# Side-chain requirements of a minibinder against a Streptomyces condensation domain-containing protein

A helical phenylalanine, with leucines and arginines close by, marked the binding site on the target, a condensation domain-containing protein from Streptomyces. The sequence used may represent only one domain of that protein.

Target sequence: MGENSVEARLLSRMRRRAEATRIVRADREAGPQPLSFAQQRLWFLDRLTPDSADYLVPTVLRVRGALDVAALGTALTGLVARHEVLRTAFPADDDGTPRQVITAPWPVEVTVHDLRAEADAETRAGEVLRAEATRPFDLDAGRLLRADVVRLADDDQYLLLTLHHIVSDGWSSGILARELRELYAA

Starting minibinder, 64 residues: MRIEQRTRRYDEDIVFIYYFKLDDDDRAVKAIVMARDLRTGEVEYAELDPAGETPDEVIARNAN

Structure prediction before any mutation:
Amino acid sequence: MGENSVEARLLSRMRRRAEATRIVRADREAGPQPLSFAQQRLWFLDRLTPDSADYLVPTVLRVRGALDVAALGTALTGLVARHEVLRTAFPADDDGTPRQVITAPWPVEVTVHDLRAEADAETRAGEVLRAEATRPFDLDAGRLLRADVVRLADDDQYLLLTLHHIVSDGWSSGILARELRELYAA
Amino acid sequence: MRIEQRTRRYDEDIVFIYYFKLDDDDRAVKAIVMARDLRTGEVEYAELDPAGETPDEVIARNAN
């Protein structure tokens, strides 16, 4: 029939999946959950261009004053605990279909880039921020949030927060910054 | 290089969506096709060997 074309094979797999779903429809709570349409698109684009920065969401804040990096890490861990989407991994299951798997919170480590001894620290900071803002995530492994502090002086630093777009659905950079600030102050 | 998306309606329920990574001569270096059921949102996908072809040639070779 159409079994020779890739489209025909995809249609056959869809029919088999639809038959299985119809049989077990009343028991929908089992196992990892399917992706939303928006998540599916981002997952495919990540597979197509795994080294692209187009689907990374960096937020840069300039922080004047002393910054307690340990407190920041604790606040980021609290943020991840609060929001399931921030602790979601997107592995493929046994048949290659992407699934979302919610994990336990992890201790979010803050990477410190200390430029206080650099003669041209502002230029170097730009290079570091660009490199970290474009470093890819591994969707299969999860942990799709990271933090970098770029220190210019004892009381002057950049904070870079980077997410993958697949976990930023429904977020804005302002909401993320506000919640982090609240958790940090606590 | 650039990304190109082509959508091919199969019937009222099913669409095929192709994603291509193209070189400077508009030849595909990577390609993925997704079948999406518009009623349920379920998908199936496959990676394609574009064989140095254009998007139109890849679609023609793989279409049902």

The binder's four strands met two helical regions of the target. One carried that phenylalanine, F44, along with R41, L45, R47 and L48. The other, near the N terminus, presented the nonpolar V6, L10, L11 and M14 beside the charged E7, R13 and R17. Each round tested a mutation against the parent, the best design up to that point. Every structure and binding outcome described here was computed, and none was measured.

## Round 1: Y18K

The binder mutation Y18K lowered predicted affinity. In the parent, Y18 on the second strand formed a hydrogen bond to target E7. Lysine could in principle have paired with that carboxylate, but the mutant could not be placed reliably on the target, suggesting that a flexible cation was no substitute for the rigid phenol.

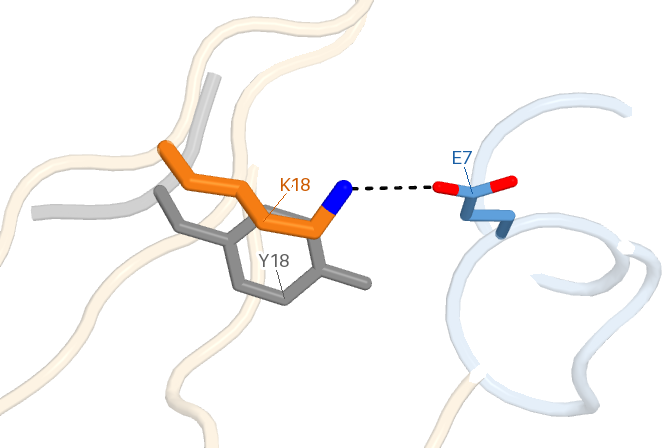
Y18K beside target E7, with the old side chain in gray, the new one in orange and the target residue in blue. Only one of the repeated predictions is pictured each time, with dashes for its possible hydrogen bonds; the discussion ignores those that don't recur across predictions.

## Round 2: V33R

V33R came out behind in the prediction. The valine, on the third strand, had rested against target L10, whereas the arginine variant had no dependable binding geometry. A long, charged side chain was probably hard to accommodate against this nonpolar surface.

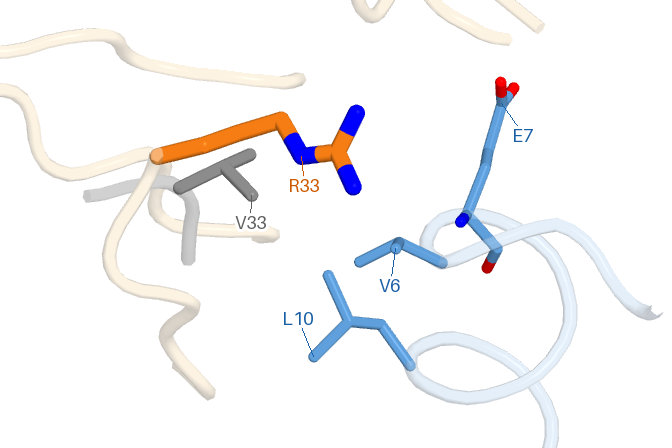
V33R with target V6, E7 and L10.

## Round 3: Q5E

With Q5E, the design was predicted to bind far more tightly, and it became the parent. Q5 on the first strand had been hydrogen-bonded to target R41; glutamate lay against that arginine and formed a salt bridge. Binder K21 also gained contact with target L48, and binder Y45 with target R47. Adding a complementary charge with almost no change of shape was the likely source of the benefit.

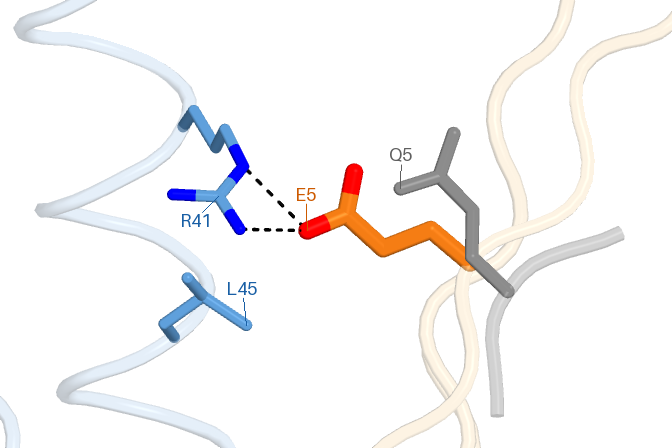
Q5E with target R41 and L45.

## Round 4: I17F

I17F left predicted affinity essentially unchanged and was not retained. Both side chains reached target F37 from the second strand, so an aromatic ring apparently offered little beyond the existing hydrophobic contact. Elsewhere, binder E47 lost its salt bridge to target R47.

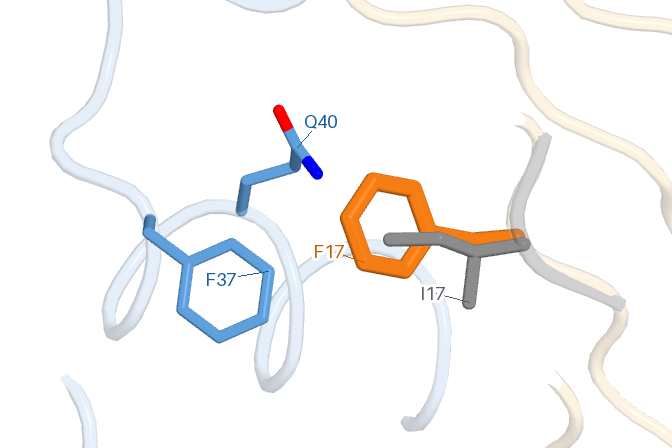
I17F near target F37 and Q40.

## Round 5: K30L

The modelled interaction became much weaker with K30L. From the third strand, lysine had touched target L48 and donated a hydrogen bond to the backbone of target R47. Leucine kept only the nonpolar contact. The missing amine may explain the decline, which a new hydrogen bond between binder Y45 and target R47 did not offset.

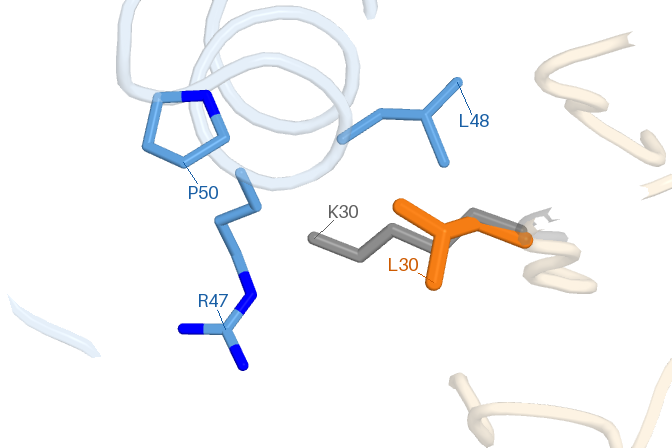
K30L with target R47, L48 and P50.

## Round 6: Y19E

Y19E fell far behind the parent in the prediction. The second-strand tyrosine had nestled against target R41, F44 and L45, and without it no convincing complex emerged. Although the nearby arginine might have suited an acid, this position seemed to depend on the broad surface of the ring.

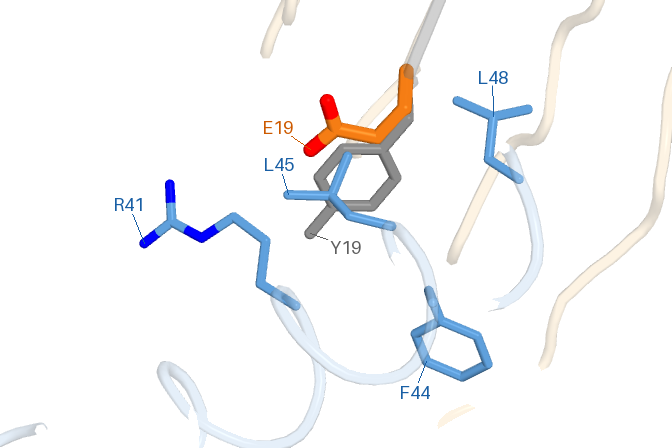
Y19E among target R41, F44, L45 and L48.

## Round 7: V33L

The prediction put V33L about level with the parent, so valine stayed. Leucine extended the contact from target L10 to V6 and E7, but binder F16 lost touch with target L10, and the bridge from binder E47 to target R47 disappeared. These changes may have cancelled out. Unlike arginine, a modestly larger hydrophobic residue was tolerated here.

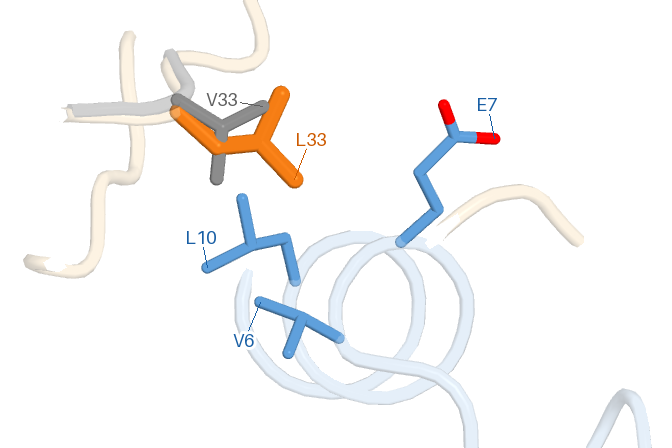
V33L beside target V6, E7 and L10.

## Round 8: K21V

Predicted affinity was much lower after K21V. The second-strand lysine had stretched along target L48 and T49, while valine reached only L48. Binder I3 also lost its packing against target L48, binder E5 its packing against target R41, and binder K30 its hydrogen bond to the target backbone. Lysine's long aliphatic stem thus appeared to help seat this whole region.

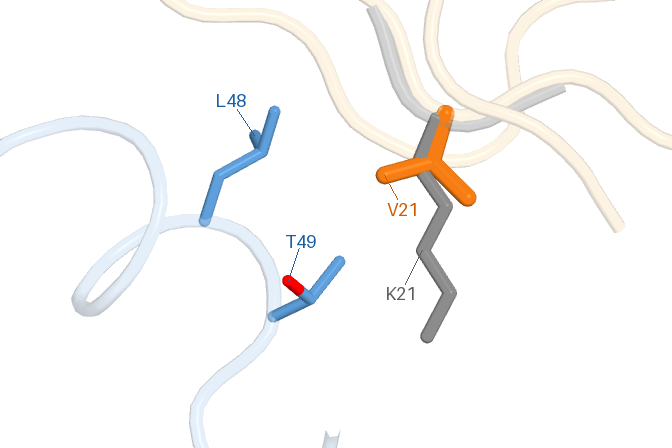
K21V with target L48 and T49.

## Round 9: A35I

The A35I variant was predicted to bind far more weakly. Alanine on the third strand had touched target L10, and isoleucine reached L11 and M14 as well. Binder D37 and A46 gained contacts with the same helix, but binder I14 lost target M14, binder F16 lost target L11, and binder E5 no longer packed against target R41. The branched side chain may have displaced neighbours that already fitted well.

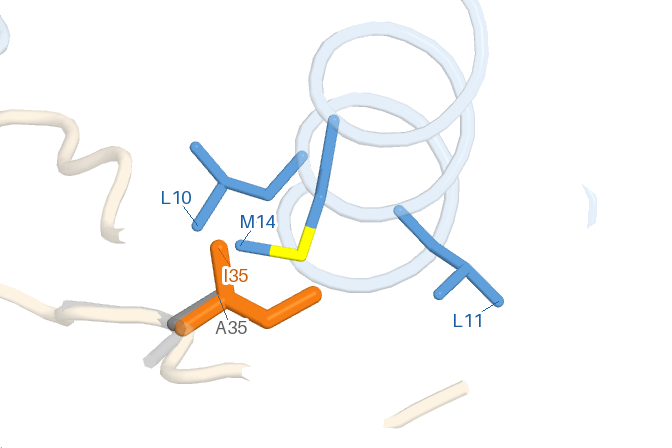
A35I with target L10, L11 and M14.

## Round 10: Y45E

Y45E greatly weakened the modelled interaction. This fourth-strand tyrosine had lain against target W43, F44, R47 and G96 and formed a hydrogen bond to the G96 backbone, while its own backbone bonded to target R13. The mutant's placement was uncertain, plausibly because glutamate could not replace an aromatic anchor linking several parts of the site.

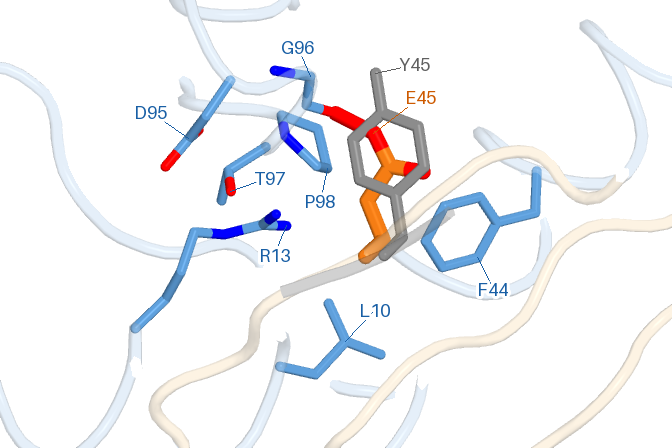
Y45E amid target L10, R13, F44, D95, G96, T97 and P98.

## Round 11: R36A

A large drop in predicted affinity followed R36A. From the third strand, arginine had leaned on target F37 and formed a hydrogen bond with target Q40. Alanine had neither the reach nor the polar group for these roles, which may be why no trustworthy binding mode was found.

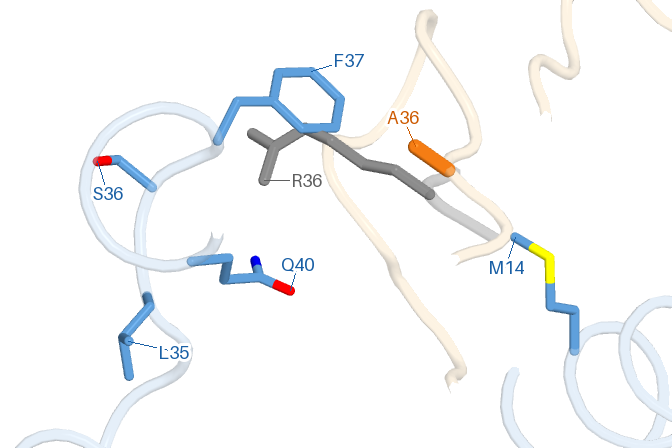
R36A with target M14, L35, S36, F37 and Q40.

## Round 12: E47D

E47D came out ahead in the prediction and was carried forward with Q5E. Both acids formed a salt bridge from the fourth strand to target R47, so the contacts did not explain the gain. One possibility is that the shorter aspartate held the charge in place with less flexibility.

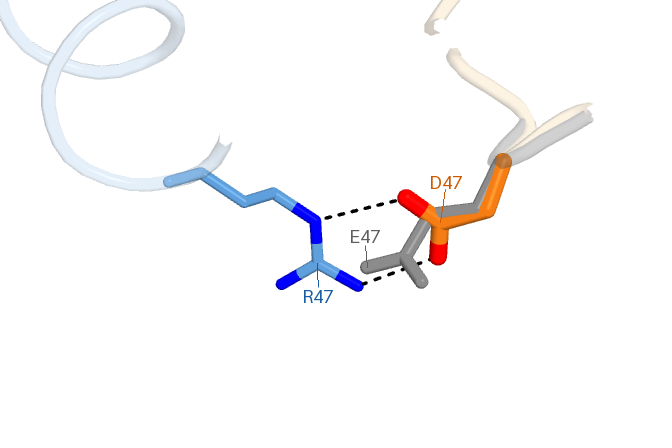
E47D beside target R47.

## Round 13: I3P

With I3P, the modelled interaction was far weaker. Isoleucine on the first strand had covered target L48 and T49, whereas the proline variant had no well-defined position on the target. Proline lacks an amide hydrogen and restricts the backbone, so it may have disturbed the strand as well as the hydrophobic contact.

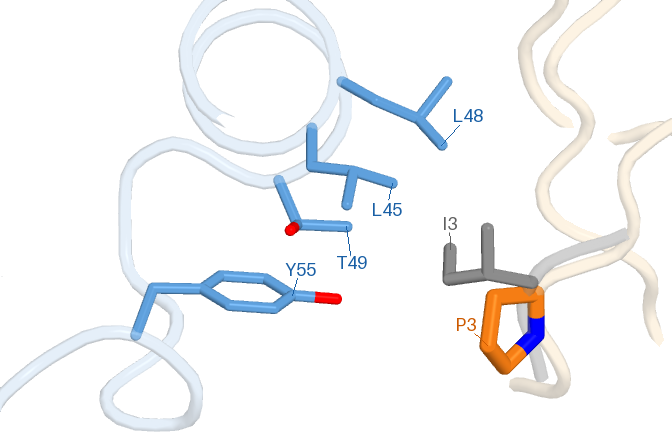
I3P near target L45, L48, T49 and Y55.

## Round 14: M34A

M34A raised predicted affinity and joined Q5E and E47D in the parent. Despite its smaller size, alanine on the third strand still touched target F44. Binder V43 now reached F44 too, and binder R36 gained a hydrogen bond to the backbone of target L35, although the backbone of binder G41 lost its bond to target Q40. Removing bulk perhaps let the sheet settle more closely around the phenylalanine.

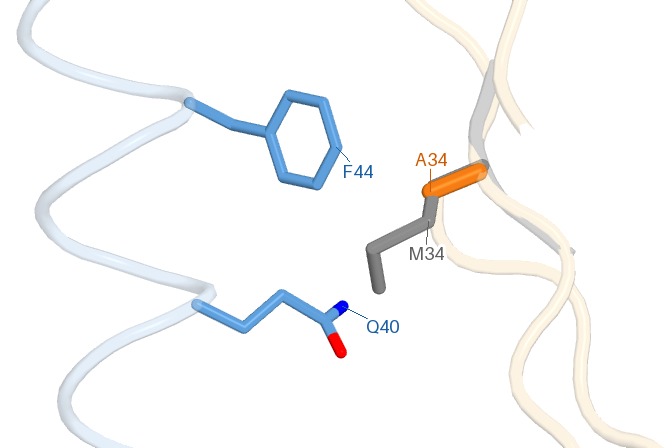
M34A with target Q40 and F44.

## Round 15: V43T

V43T made no appreciable difference to predicted affinity and was not kept. Threonine on the fourth strand preserved valine's contacts with target Q40 and F44, adding a hydrogen bond to Q40 and another from its backbone to target T97. Binder K30 also bonded to the backbone of target L48. The cost of removing water from polar groups may have balanced these additions.

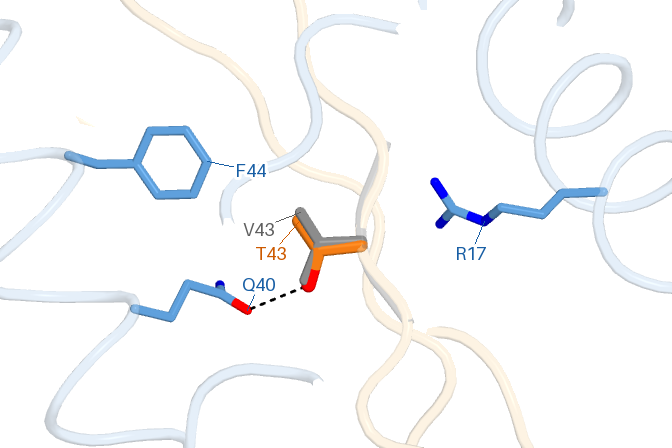
V43T with target R17, Q40 and F44.

## Round 16: A35W

The design carrying A35W was predicted to bind more weakly than the parent. Tryptophan kept alanine's contact with target L10 and added M14, but binder I14 lost target L11, and binder E44 lost target L10 and M14. As with isoleucine, added bulk seemed to come at the expense of neighbouring residues. Size alone was not the whole explanation, since the smaller isoleucine had fallen further behind its own parent.

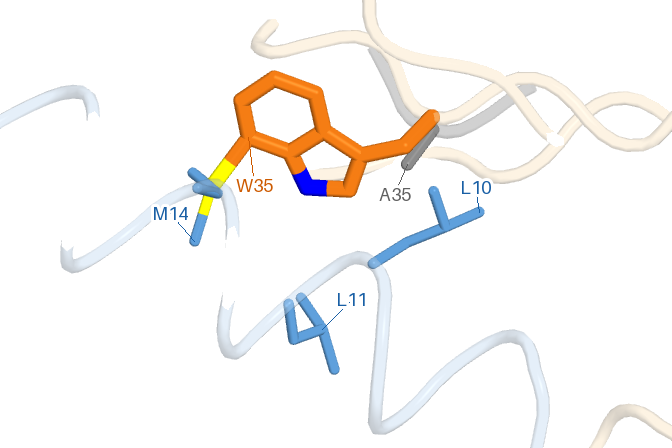
A35W beside target L10, L11 and M14.

## The resulting design and the target's preferences

The best design combined Q5E, E47D and M34A. It had a confidently modelled interface and was predicted to bind far more tightly than the starting minibinder.

Final sequence: MRIEERTRRYDEDIVFIYYFKLDDDDRAVKAIVAARDLRTGEVEYADLDPAGETPDEVIARNAN

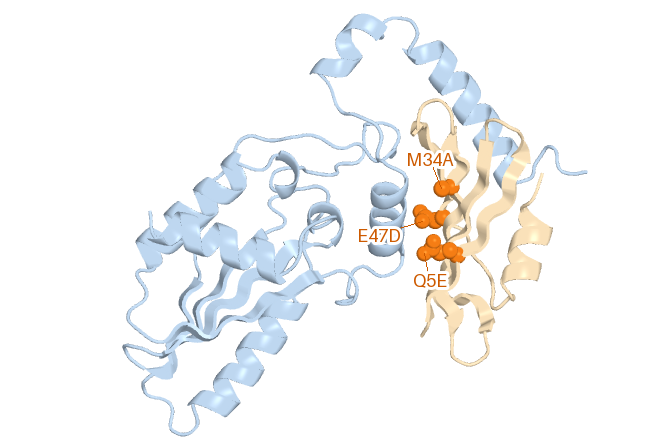
The whole final complex, with the target in pale blue, the binder in pale orange and the side chains changed by Q5E, E47D and M34A as orange spheres.

The predictions favored a binder with aromatic anchors, Y19 and Y45, around target F44 and a small residue at position 34. They also favored acids facing the flanking arginines: glutamate at binder position 5 for target R41, and aspartate at binder position 47 for target R47. Binder I3 supplied nonpolar packing against target L48, while the long side chains of binder K21, K30 and R36 provided reach and, for the latter two, hydrogen bonds. Along the target's N-terminal helix, the preferred binder residues were tyrosine at 18, valine or leucine at 33, and alanine at 35. Binder position 17 accepted isoleucine or phenylalanine, and position 43 valine or threonine.

The predictions disfavored lysine or glutamate in place of the tested tyrosines, arginine against target L10, proline at binder position 3, added bulk at 35, and shorter nonpolar replacements at 21, 30 and 36. Extra contacts alone did not ensure higher predicted affinity; the favored changes matched a charge or trimmed a side chain while keeping the aromatic anchors in place.